Substitutions in a minibinder against ribosomal protein uS9

The target is small ribosomal subunit protein uS9 from Streptococcus pyogenes.

Target sequence: MAQAQYAGTGRRKNAVARVRLVPGTGKITVNKKDVEEYIPHADLRLIINQPFAVTSTEGSYDVFVNVVGGGYGGQSGAIRHGIARALLQVDPDFRDSLKRAGLLTRDARMVERKKPGLKKARKASQFSKR

Starting binder sequence: DEEYRESIRRFARVLLELVRGQGLSIEQLVQEFYRQAKINGLEVRLSDEELAEIIREQMRKLEQ

Predicted starting complex, target first:
């Protein structure tokens, strides 16, 4: 066991990302491609790097990701979530920073404002017979 | 070129969400935009004034 690895699985919509962090220089590889090659949209790469920004660990780890499902937006969110969970293995003290930024949950701030079970097509729709 | 400007708008929107509630001035937002763009591999080919205009536009959209 020559080098520590920290793992986390992230999810967003239909995307699932398996993330591994190893001590390194900040290189991110996604599905065997450089992140700039795999996700050519800089705004999505900004999203991916958020966990490192809030824990002040930018440039400390190389990241290896296997991601499936969803589109680039969902995959970027899944990768972000997986990195955040892997950082908890690095140092449990990161939990407060990651939680305050909402990076350990599925965008709870946006989901909490949605009306769960929004009344679509309920059997008792009042416009029926109208 | 329109794709480039749209990528700048998207990046600005994400940046504004990231710094939401920090009360940054437009000058501070331009500086933070440039810093994050360098880190994330976004080439900025706009003047500071053009970038500020785009950031203000995105701020107005987020207030809607």
């Amino acid at each position: 066991m020559a080098q520590a690895q920290y793992a986390g699985t992230g999810r967003r919509k239909n995307a699932v990302a398996r993330v591994r962090l190893v001590p390194g220089t900040g290189k991110i590889t996604v599905n065997k491609k450089d992140v700039e090659e795999y996700i050519p949209h800089a705004d999505l790469r900004l999203i991916i790097n958020q966990p490192f920004a809030v824990t002040s660990t930018e440039g400390s780890y190389d990241v290896f990701v296997n991601v499936v499902g969803g589109g680039y937006g969902g995959q970027s969110g899944a990768i972000r979530h997986g990195i955040a969970r892997a950082l908890l293995q690095v140092d449990p003290d990161f939990r407060d920073s990651l939680k305050r930024a909402g990076l350990l949950t599925r965008d709870a701030r946006m989901v909490e404002r949605k009306k769960p079970g929004l009344k679509k097509a309920r059997k008792a729709s009042q416009f029926s017979k109208r | 070129d329109e794709e480039y400007r749209e990528s700048i708008r998207r990046f600005a929107r994400v940046l504004l969400e990231l710094v939401r509630g920090q009360g940054l001035s437009i000058e501070q937002l331009v500086q933070e935009f440039y810093r994050q763009a360098k880190i994330n591999g976004l080439e900025v080919r706009l003047s500071d004034e053009e970038l500020a205009e785009i950031i203000r536009e995105q701020m107005r959209k987020l207030e809607q």

All structures here, and all judgments of whether binding rises, falls or holds, are computed rather than measured.

The F11V+V14L+Q36L variant is predicted to lose much of its affinity relative to the starting design, our first baseline. In that design, F11 on the binder's first helix rests against target A42, D43 and L46, and nearby V14 meets target L46 and I47. Binder Q36, on the second helix, also touches target L46. The variant cannot be placed on the target with confidence. Reshaping three side chains around one leucine may spoil the fit, but no single substitution can be blamed. None is kept.

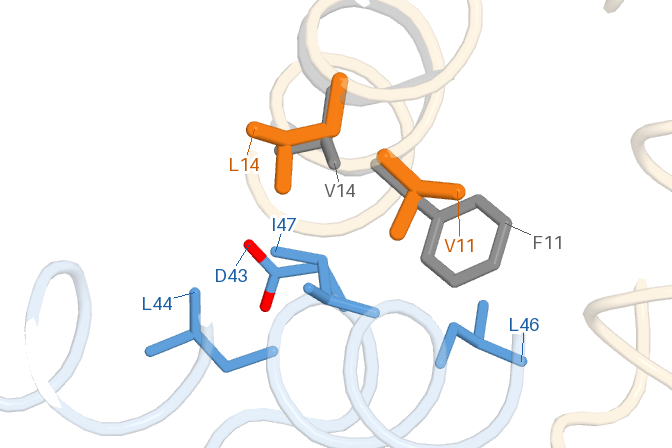
F11V and V14L with target D43, L44, L46 and I47, the old binder overlaid on the new pose, showing old side chains in gray, new ones in orange and target residues in blue. Throughout, dashed lines are the polar contacts of just the one model drawn; the text counts only contacts that most of the models share.

If V14K+L15Y+Q36F is applied to the binder, predicted binding goes down sharply. Binder V14 and Q36 again change, along with L15, which only grazes target L46, and again no reliable pose emerges. A lysine is probably costly beside the nonpolar target L46 and I47, and the two new rings may crowd the site, though these effects cannot be separated. The baseline stands.

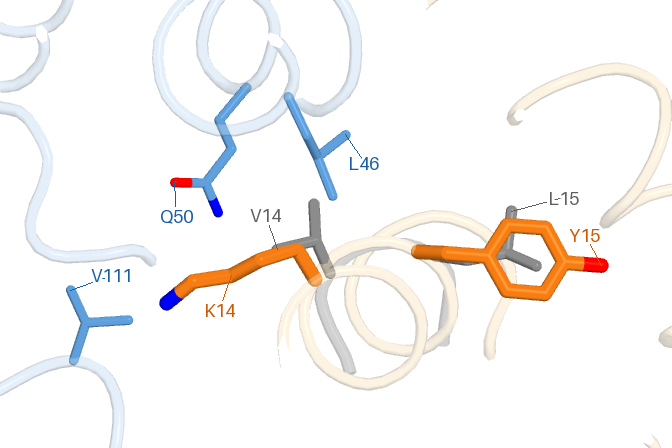
V14K and L15Y with target L46, Q50 and V111, the old binder overlaid on the new pose.

The binder is altered by F11R alone, and its modelled grip is greatly loosened. The phenylalanine that lay against target A42, D43 and L46 becomes a flexible, charged side chain, and the binder's placement becomes uncertain. Although arginine could in principle pair with target D43, the result suggests that this spot needs nonpolar bulk. Binder F11 stays.

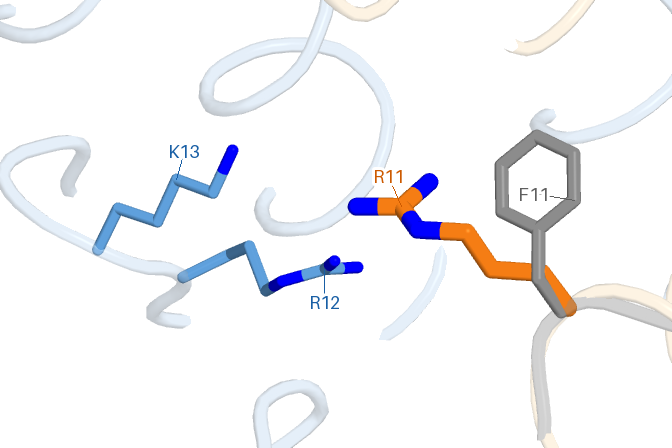
F11R with target R12 and K13, the old binder overlaid on the new pose.

The predicted outcome of N40F is a loss of binding. Binder N40, on the second helix, touches target L46 and makes a hydrogen bond to target N49 and a backbone hydrogen bond to target R45. Phenylalanine keeps the backbone bond and lies against all three residues, but gives up the bond to N49. Elsewhere, binder L42 leaves target A42, while binder R20 and E63 reach target V111 and K115, respectively. In this setting the new contacts apparently do not repay the lost ones, and the baseline is unchanged.

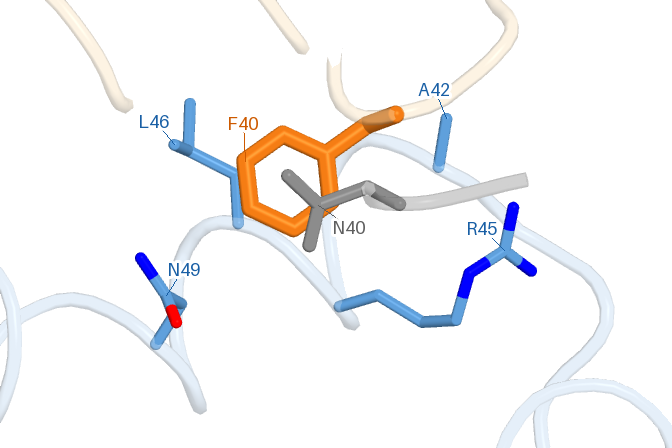
N40F with target A42, R45, L46 and N49.

The G41K variant is expected to gain a little affinity. The glycine, in the loop after the binder's second helix, hardly reaches target E36 and R45. Lysine extends alongside target E36 and forms a salt bridge with it. Water competes for charged groups at a protein surface, which may be why the benefit is small. G41K enters the baseline.

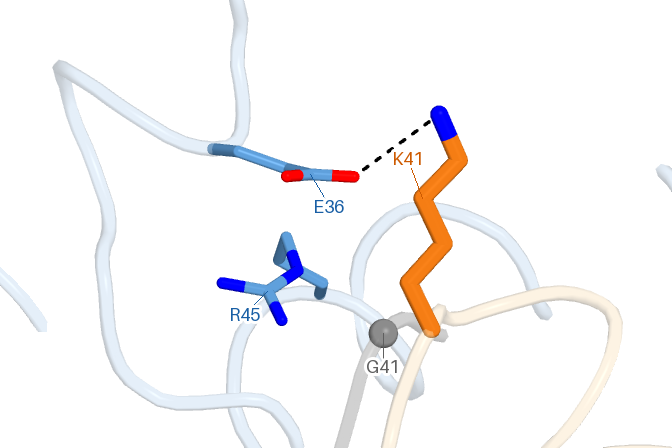
G41K with target E36 and R45.

If R10K is applied to this baseline, computed binding stays about flat. Binder R10, on the first helix, both touches target D43 and forms a salt bridge with it, whereas lysine only touches it. Meanwhile binder R20 gains a salt bridge to target E112, and binder E17 comes near that same negative charge. These shifts may roughly cancel. R10 is retained.

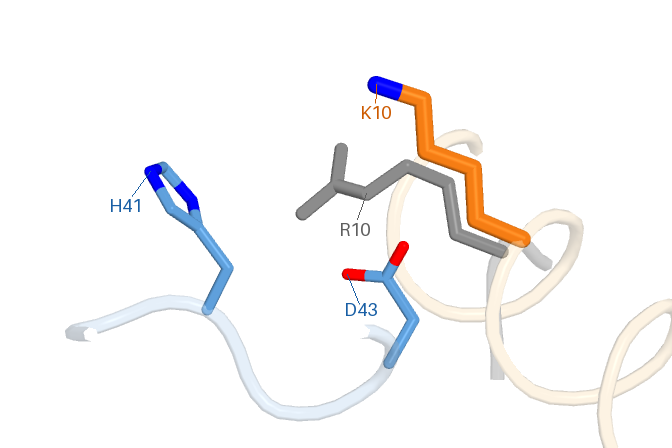
R10K with target H41 and D43.

The binder is altered by N40S, and its predicted grip remains much as it was. Serine preserves the hydrogen bond to target N49 and the backbone bond to target R45, but loses asparagine's contacts with target L46. Elsewhere, binder F11 and V14 lose some packing and binder K41 loses its salt bridge. Target E58 gains a hydrogen bond from binder Q36 but also a like-charged neighbor, binder E32. A small polar residue seems adequate at position 40, yet offers no advantage and is not adopted.

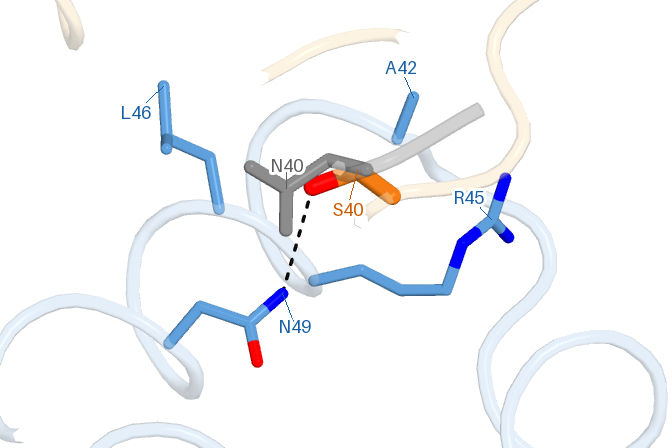
N40S with target A42, R45, L46 and N49.

The outcome of V14A+L18V+N40F is a slight gain in predicted binding. On the binder's first helix, A14 keeps contact with target L46 and I47 and adds target D43, while V18 keeps target Q50 and adds target L46. Binder F40 makes the same contacts as when tried alone. Binder L42 again leaves target A42, and binder R35 loses a salt bridge to target E58.

Notice that N40F was unfavorable by itself. Perhaps the smaller side chains let the first helix settle in a way that suits the ring, or perhaps they simply outweigh its cost. Neither is tested alone, and G41K is now present too, so the credit belongs to the combination. All three are carried forward.

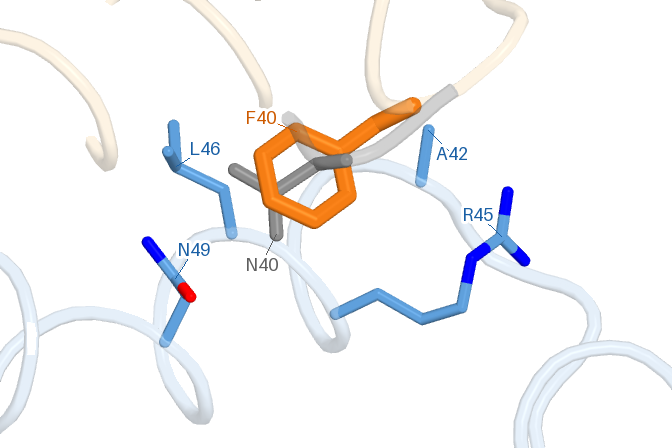
N40F in the combined variant, with target A42, R45, L46 and N49.

The I39K variant is predicted to gain affinity. Binder I39, on the second helix, has no lasting contact with the target, whereas lysine forms a salt bridge with target E58. Binder E17 also pairs with target R80. A likely reading is that lysine supplies the positive partner that target E58 lost when binder R35 disengaged. I39K joins the baseline.

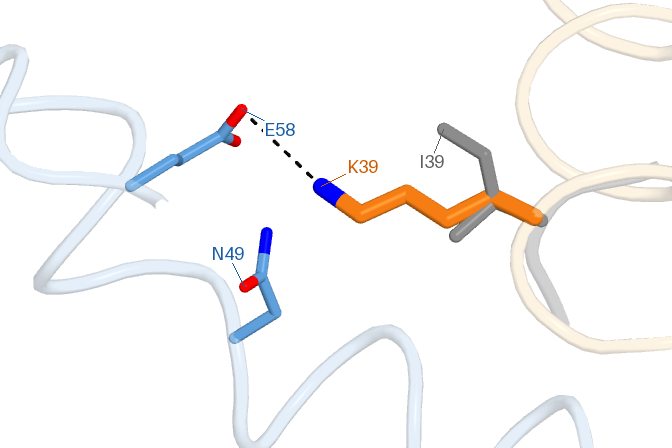
I39K with target N49 and E58.

If E32A is applied, modelled binding goes up slightly. Neither glutamate nor alanine at this second-helix position contacts the target consistently, so contacts do not explain the gain. Alanine's preference for helices, or less negative charge in the vicinity of target E58, might contribute. The substitution is kept.

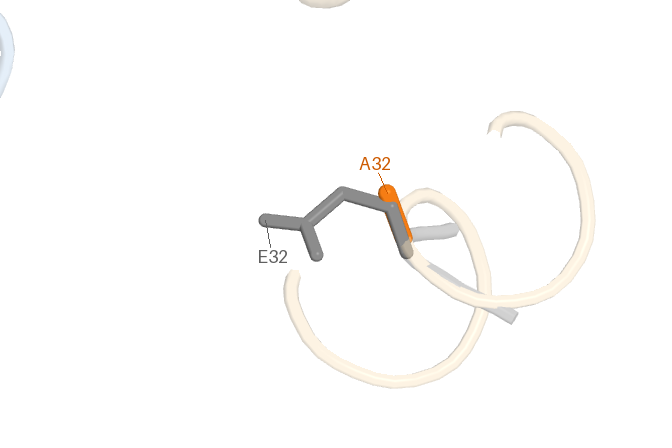
E32A, with no target residue close enough to draw.

The binder is altered by I54V, which leaves its computed grip essentially unchanged. Neither side chain engages the target from this position on the third helix, so trimming one carbon plausibly matters little. Elsewhere, binder V18 adds contacts with target I47 and Q50, binder R20 bonds to the backbone of target A108, and binder K41 no longer rests against target E36. The baseline keeps I54.

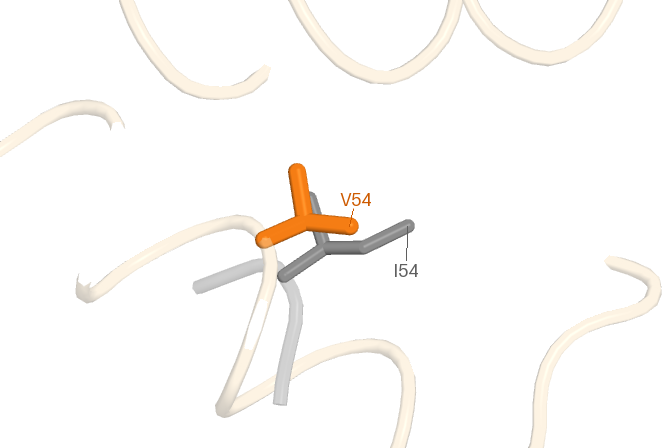
I54V, with no target residue near enough to show.

The expected outcome of V18N is a loss of binding. Asparagine touches target Q50 just as valine does, but binder A14 loses target D43, and binder R20 meets target V111 while nearing the positive target R113. Leucine and valine both serve at position 18, which suggests that a polar amide sheds water here without a hydrogen bond in return. Binder V18 stays.

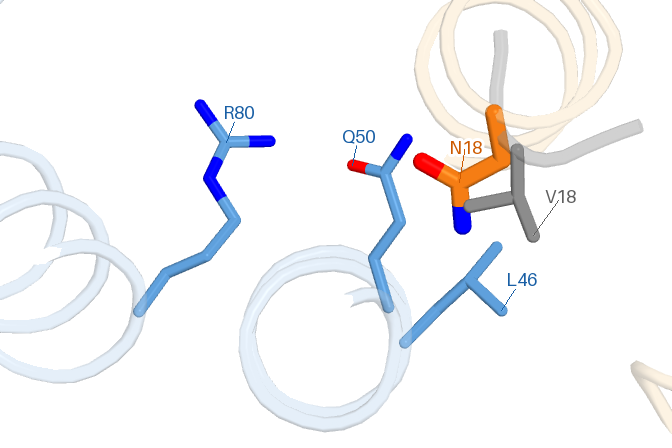
V18N with target L46, Q50 and R80.

The R20Y variant is predicted to lose a great deal of affinity. From the loop after the binder's first helix, both arginine and tyrosine lie against target E112, but only arginine complements its charge. In the variant, binder R13 also approaches the like-charged target R109 and R113, binder E17 touches target R109, and binder K41 loses its packing against target E36. Lost attraction and new repulsion together may explain the drop. R20 is retained.

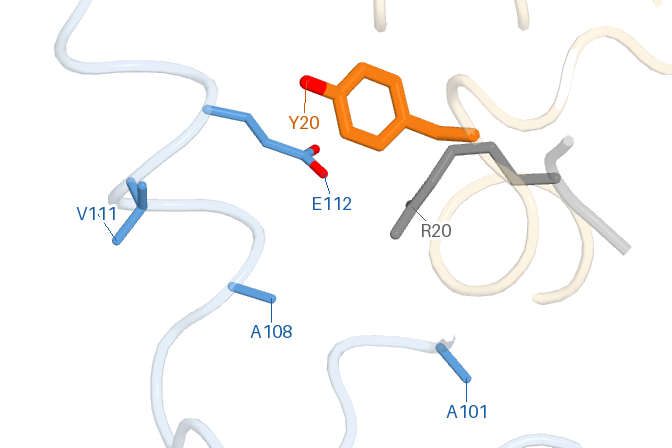
R20Y with target A101, A108, V111 and E112.

If D1S is applied, predicted binding goes up. The binder's first residue has no persistent target contact before or after, so the interface offers no direct explanation. D1S is carried forward.

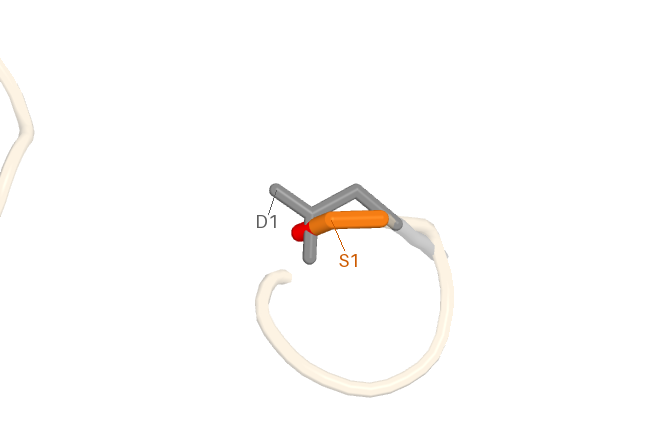
D1S, with no target residue within drawing range.

The best design overall is D1S+V14A+L18V+E32A+I39K+N40F+G41K. It is predicted to bind far better than the starting design, and its interface is modelled with confidence.

Final binder sequence: SEEYRESIRRFARALLEVVRGQGLSIEQLVQAFYRQAKKFKLEVRLSDEELAEIIREQMRKLEQ

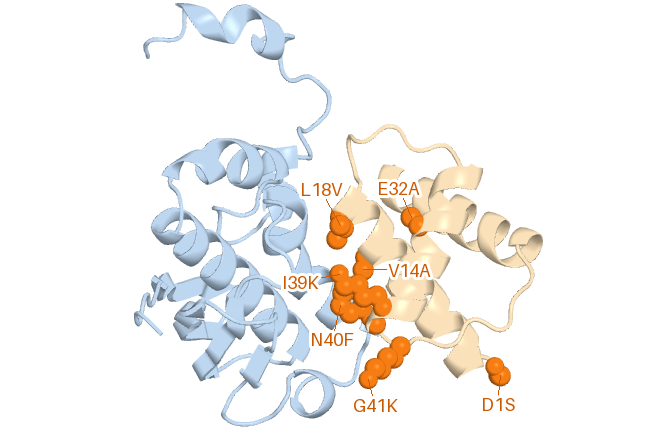
The whole final complex, with the target in pale blue, the binder in pale orange and side chains that differ from the start as orange spheres.

For this target, the predictions favor a largely nonpolar center built around target L46. Binder F11 covers target A42, D43 and L46, with binder Q36 and F40 also meeting L46. Small nonpolar residues at binder positions 14 and 18 sit against target D43 and Q50. Phenylalanine at position 40 is favored only in their company; with the original V14 and L18, a hydrogen-bonding asparagine or serine fares better.

Around that center, the predictions favor complementary charges: binder R10 with target D43, binder E17 with target R80, binder K39 with target E58, binder K41 with target E36, and binder R20 with target E112. In the final model, R20 also bonds to the backbone of target A101. Lysine is tolerated at binder position 10, and binder S1 and A32 help without steady contact. The changes to avoid in the binder are a charged replacement for F11, a polar amide at position 18, tyrosine in place of R20, and combinations that enlarge residue 14 while replacing Q36 and another neighbor of target L46.